# Mutating a minibinder against a DUF982 domain-containing protein

The target is a DUF982 domain-containing protein from the Rhizobium/Agrobacterium group. Its binding site comprises a β-strand, an adjacent acidic helix and nearby loops. All structures and binding changes described here are computed predictions, with none measured in the laboratory.

Target sequence: MTVNLIINGLFDEPIYAGSGRYLVEEIGSVDEALGYMETRAFDENDLIANVTCKALSKCLEGQLPVSAARETFYRMLKKKGLLVEPRTALNDGEFSERDVA

Starting 93-residue minibinder: MILESIEIRKNDRFSLIFEVERVDGRVFVILYIEQFGEDSPPYEPVNRSRIIYQAKDEEEGFRLAEKLIEKFSRDIKDVREIYRIFVEVVEGA

This is the structural model for those sequences.
């Protein structure tokens, strides 16, 4: 059985990434980050995307700590302008308790 | 306000929850991806992530949710397929 129904490489904190339209993804693991990379269709010659995919894959193979894979993925998202702040992920018309002093 | 909530349990370790939610006049289609540990109760996931799409209105929201539920009622290969299917449905690809 080769079906992977278990989410591996759990992050200590989730990362929020957007697709630049009406789609926001809460990414809490290396497996989920790889899913995000696959849906984004980055250029095959995109060096930072390729490095990021490799880091995520090495983490699943036990060759890189989850924290290092998370950091690599986070930096790629930041460089590409794909990060979304947590307080705006769902609450664009609603108060967040984190916004109240 | 949650307008619709449907859970599809894939196995003892993995569950999908589809919601249509209205917040201040905006409509969202949300997929929660829940993972459970070997020792955890079925009500307490060890990981819960979500994918959020803002629909244009309730009609689109319910239509997309129905489509998602139909797609995810089949066997899925791995967690990465979940993201691909969700994006394909909400973007019409």
């Amino acid at each position: 059985m080769t079906v992977n129904l278990i989410i591996n490489g759990l992050f200590d904190e989730p990362i929020y990434a957007g697709s630049g339209r009406y789609l926001v993804e809460e990414i809490g693991s290396v497996d989920e980050a790889l899913g995000y990379m696959e849906t984004r269709a980055f250029d095959e010659n995109d060096l930072i995307a390729n490095v990021t995919c490799k880091a995520l894959s090495k983490c699943l193979e036990g060759q890189l700590p989850v924290s290092a894979a998370r950091e690599t993925f986070y930096r790629m998202l930041k460089k590409k302008g794909l990060l979304v702040e947590p307080r705006t992920a769902l609450n664009d018309g609603e108060f967040s308790e984190r916004d109240v002093a | 306000m949650i307008l619709e909530s449907i859970e599809i349990r894939k196995n003892d370790r993995f569950s999908l929850i589809f919601e249509v939610e209205r917040v201040d006049g905006r409509v969202f289609v949300i997929l929660y991806i829940e993972q459970f540990g070997e020792d955890s109760p079925p009500y307490e996931p060890v990981n819960r992530s979500r994918i959020i799409y803002q629909a244009k209105d309730e009609e689109e929201g319910f239509r997309l949710a129905e489509k998602l539920i139909e797609k995810f009622s089949r066997d899925i290969k791995d967690v990465r397929e979940i993201y691909r299917i969700f994006v394909e449905v909400v973007e019409g690809a």

In the starting design, R50, I52 and Q54 of binder strand 4 pair through their backbones with target E26, V24 and Y22, while binder helix 2 lies against the target helix. Each step mutates the reference, the best design so far. Residues belong to the binder unless marked as the target's.

## 1. Q35R + I76E + F86Y + E91N

The predicted effect of Q35R + I76E + F86Y + E91N is negative. In the reference, Q35 on strand 3 hydrogen-bonds to the backbone of target I7, loop residue I76 touches target L5, and F86 on helix 2 meets target L23. Added charge and polarity may suit these hydrophobic neighbours poorly, but the variant cannot be placed reliably.

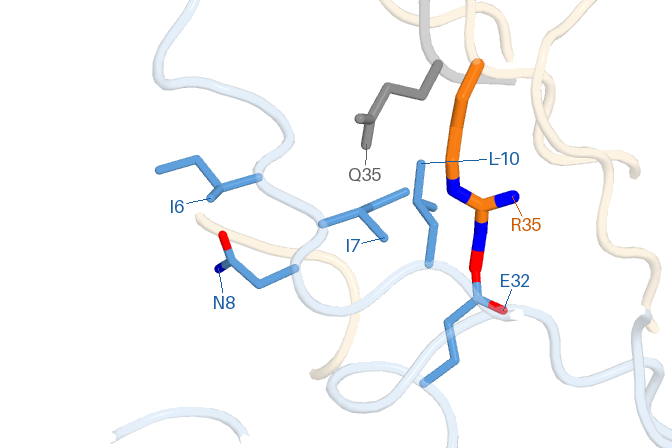
Q35R near target I7, L10 and E32, with the old side chain gray, the new one orange and target residues blue. Here and below, any dashes link polar atoms that lie close in one sampled model; the text counts only contacts that most of the models share.

## 2. R48K + R50Y

R48K + R50Y is predicted to be neutral and is not kept. Strand 4 pairs differently in a new pose: K48 takes over the backbone bond to target E26, while Y50 pairs with target V24 and contacts target Y16 and R87. Aromatic packing may offset the lost R50 salt bridge.

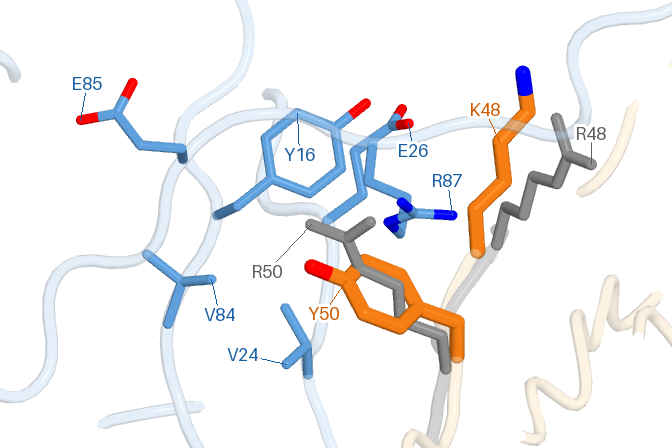
R48K + R50Y near target Y16, V24 and E26, with the old binder overlaid on the new pose.

## 3. V23R + R50I + I52R + V87E

With V23R + R50I + I52R + V87E, computed binding goes down and no dependable pose emerges. R50I removes the charge that pairs with target E26. I52R and V87E introduce charges where nonpolar side chains meet target L90 and T39. Any of these could contribute.

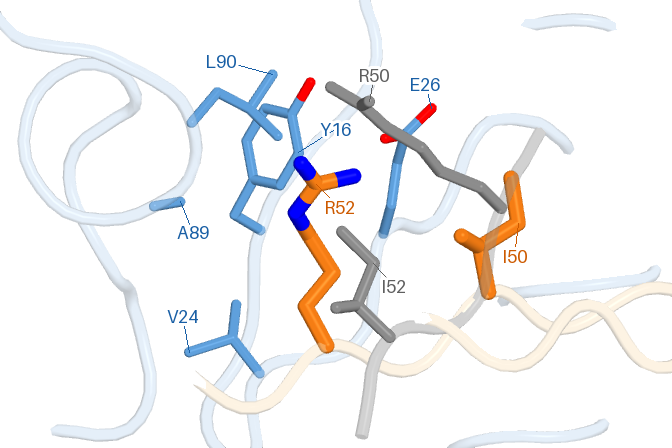
R50I + I52R near target V24, E26 and L90.

## 4. Q35Y + R50K

Q35Y + R50K underperforms in silico, and its binding mode is uncertain. Lysine preserves the positive charge but may not reproduce arginine's contacts with target E26. Alternatively, tyrosine may be too bulky to replace glutamine beside target I7.

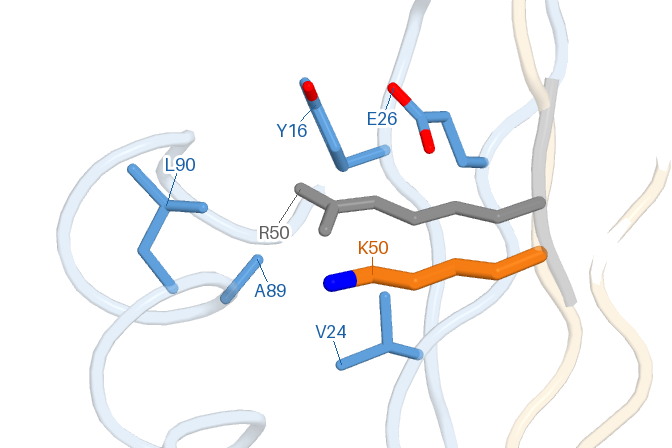
R50K near target Y16, V24 and E26.

## 5. N11M + N47V

N11M + N47V is expected to reduce affinity and yields no well-defined complex. N11 on strand 1 only grazes target L5, whereas N47 on strand 4 contacts target L10 and hydrogen-bonds to target E32. Valine's side chain cannot form that bond, a plausible cause.

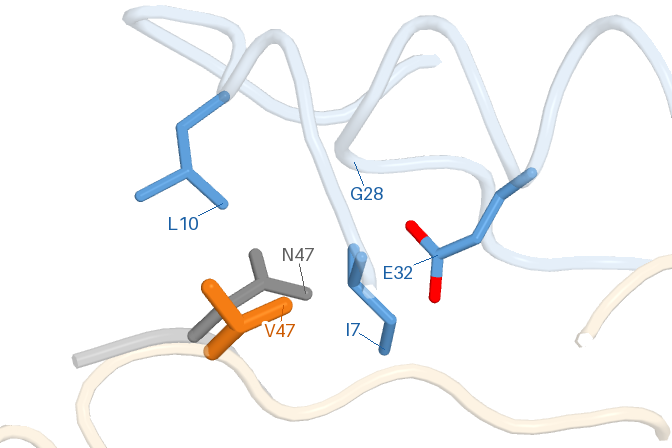
N47V near target L10, G28 and E32.

## 6. N47H + Y83R

Computed binding goes up with N47H + Y83R, which becomes the reference. On helix 2, Y83 simply rests against target E25, E32 and G35. R83 forms salt bridges with both glutamates and hydrogen-bonds to the backbone of target E26. H47 keeps the contact with target L10 and adds target I7 and G28, though it lacks asparagine's hydrogen bond here. Charge complementarity probably helps, but neither mutation is tested alone.

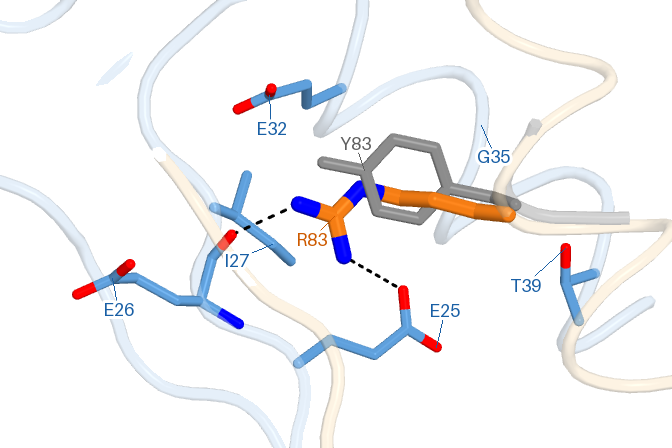
Y83R near target E25, E26 and E32.

## 7. I52M + F86L

I52M + F86L is predicted to be deleterious. M52 preserves the strand pairing and lies against target Y16 and V24, but the smaller L86 loses contact with target L23. The pose shifts, and R83 loses its bonds to target E26 and E32, suggesting that helix 2 is less well seated.

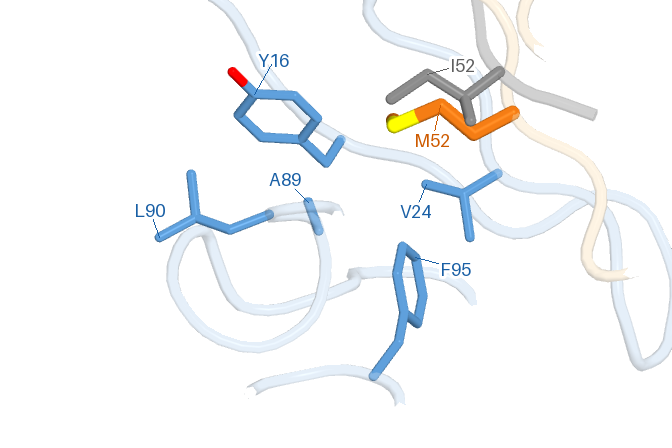
I52M near target Y16, V24 and L90.

## 8. N11F + I33Y + R80S + R83Y

The predicted effect of N11F + I33Y + R80S + R83Y is strongly negative, with no trustworthy pose. N11 and I33 hardly reach the target, but R80 forms a salt bridge with target E38, as R83 does with target E25 and E32. Removing both charges from helix 2 is the likeliest explanation.

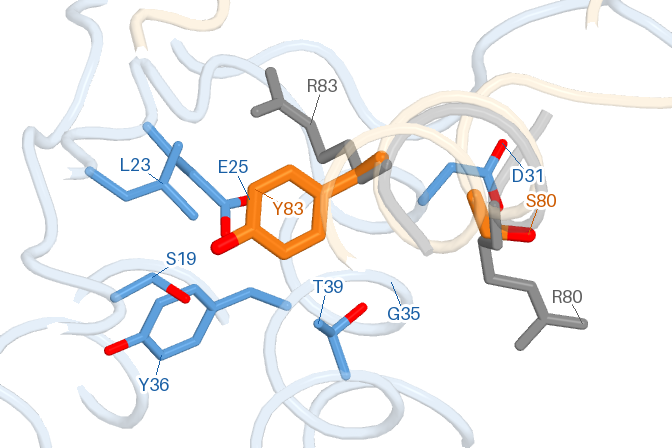
R80S + R83Y near target E25, D31 and G35, with the variant overlaid on the reference pose.

## 9. K10E + R26Q + Y53G + R80W

Computed binding goes down sharply with K10E + R26Q + Y53G + R80W, and the interface is unresolved. Glycine removes the ring that meets target Y22 and L23 and may loosen strand 4. Tryptophan cannot replace the R80 salt bridge to target E38. The two peripheral mutations also make the binder more negative against an acidic site.

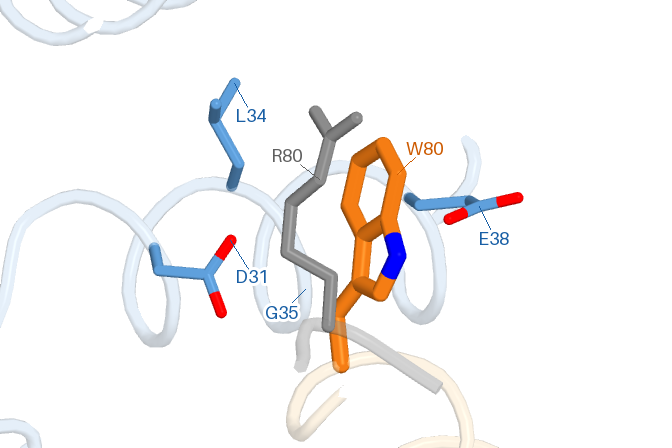
R80W near target D31, L34, G35 and E38.

## 10. K10L + I51L

K10L + I51L outperforms the reference in silico and is carried forward. Position 10 on strand 1 gives up a marginal contact with target L5, while position 51 on strand 4 keeps target E25 but loses target L23. In the shifted pose, V79 reaches target E32 and F14 leaves target L5. These contacts do not clearly explain the gain.

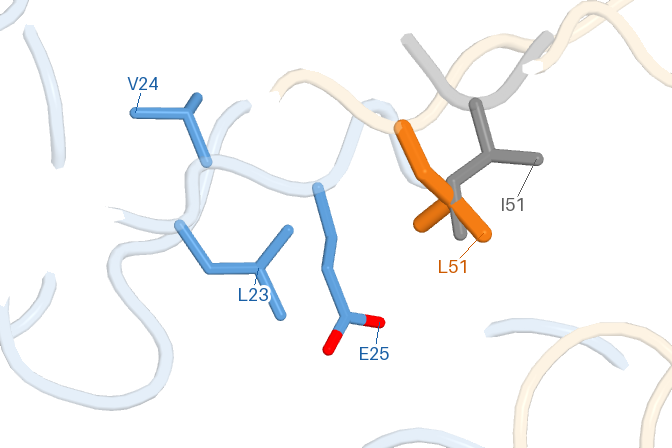
I51L near target L23, V24 and E25.

## 11. R50E + L51Q

R50E + L51Q leaves computed binding about level, so the reference stands. E50 brings a like charge close to target E26, but gains a salt bridge to target R87 and a hydrogen bond to target Y16. Q51 hydrogen-bonds to target E25. Backbone pairing at position 50 survives a shift in pose, and the new bonds may balance the repulsion.

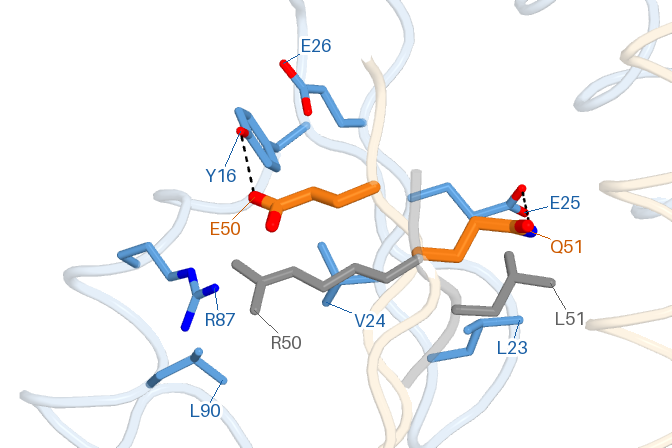
R50E + L51Q near target Y16, E25, E26 and R87.

## 12. E21S + R83K

E21S + R83K is predicted to be neutral and is not adopted. K83 reproduces the salt bridges to target E25 and E32 and the bond to the backbone of target E26, suggesting that either long cationic side chain fits. E21S on strand 2 removes a like charge near target E94, without evident net benefit.

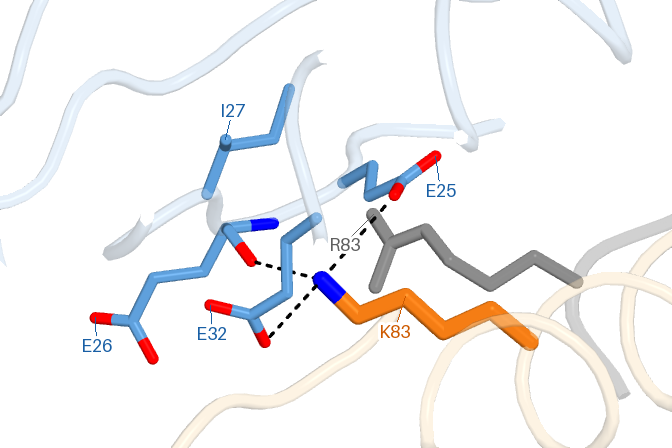
R83K near target E25, E26 and E32.

## 13. R26H + F28H + S49D + Y53L

R26H + F28H + S49D + Y53L is expected to reduce affinity greatly, and the binder has no reliable placement. S49D replaces a hydrogen-bond partner of target E32 with a potentially repulsive carboxylate. Y53L removes the ring beside target Y22 and L23, while the strand 3 mutations alter residues touching target F95, E97 and V100. Their contributions cannot be separated.

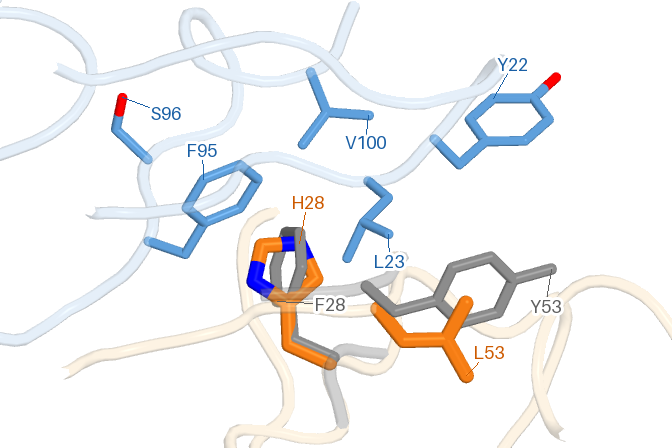
F28H + Y53L near target Y22, L23 and F95, with the variant overlaid on the reference pose.

## 14. F28S + Q54E

F28S + Q54E has little predicted effect and is set aside. S28 loses the contacts with target F95 and V100, but E54 maintains backbone pairing with target Y22. The pose shifts, bringing V46 against target I7. The ring at position 28 appears dispensable in this context.

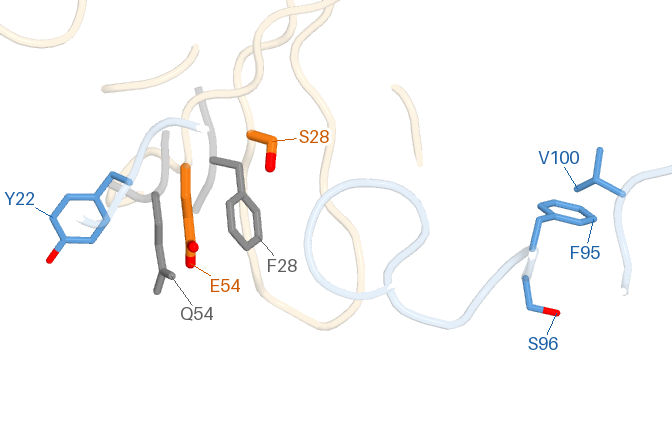
F28S + Q54E near target Y22, F95 and V100.

## 15. V23A + R80K

V23A + R80K underperforms in silico. Position 23 on strand 2 only brushes the target before and after. In a shifted pose, K80 still touches target L34 and G35, but leaves target D31 and meets target E38 without a salt bridge. Arginine's longer reach and broad guanidinium group may matter here.

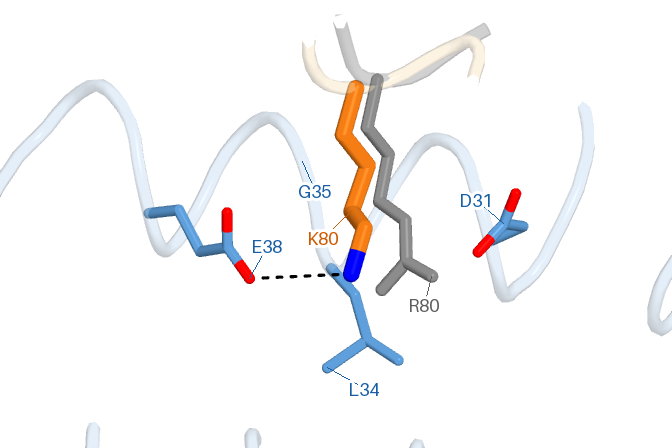
R80K near target D31, L34, G35 and E38.

## 16. E44N + V46A + S73A + K77D

E44N + V46A + S73A + K77D is predicted to be beneficial and becomes the reference. A46 on strand 4 settles against target I7, whereas V46 has no consistent contact. The other three positions lie in loops and make no stable target contact before or after. F28 gains target G93, and Q54 loses its packing against target Y22. These small differences leave the cause unclear.

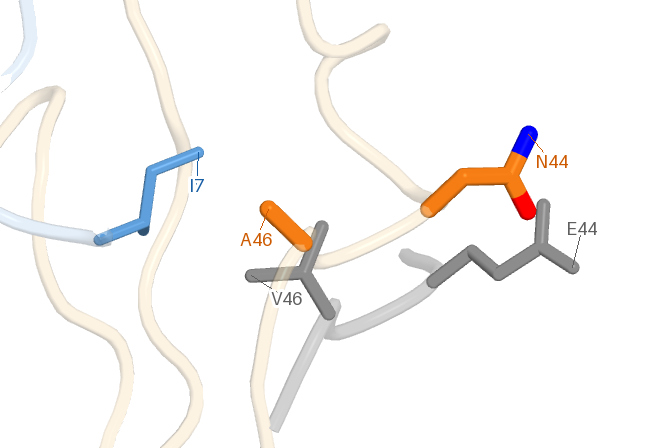
E44N + V46A with target I7.

## The final design

The best design comes from step 16 and far outperforms the start in silico. It carries K10L + E44N + V46A + N47H + I51L + S73A + K77D + Y83R.

Final sequence: MILESIEIRLNDRFSLIFEVERVDGRVFVILYIEQFGEDSPPYNPAHRSRLIYQAKDEEEGFRLAEKLIEKFARDIDDVREIRRIFVEVVEGA

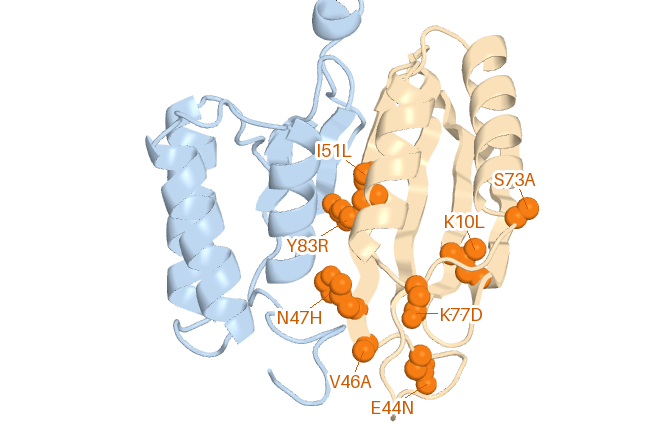
The final complex, with the target pale blue, the binder pale orange and side chains that differ from the start as orange spheres.

## What the target wants from a binder

The predictions favor a strand that pairs with target E26, V24 and Y22 through positions 50, 52 and 54, alongside a helix presenting positive charge. Position 83 accepts arginine or lysine against target E25 and E32, while position 80 appears to prefer arginine against target D31 and E38. They also favor keeping aromatic Y53 and F86 and nonpolar V87 around target L23, and hydrogen-bond donors at 47 and 49 near target E32.

Side chains at 28, 50, 51 and 54 seem more adaptable. The changes to avoid, all inferred from combined mutations, are removing the charges at 80 and 83, replacing the rings at 53 and 86 with smaller groups, and placing a nonpolar residue at 47 or an acidic one at 49.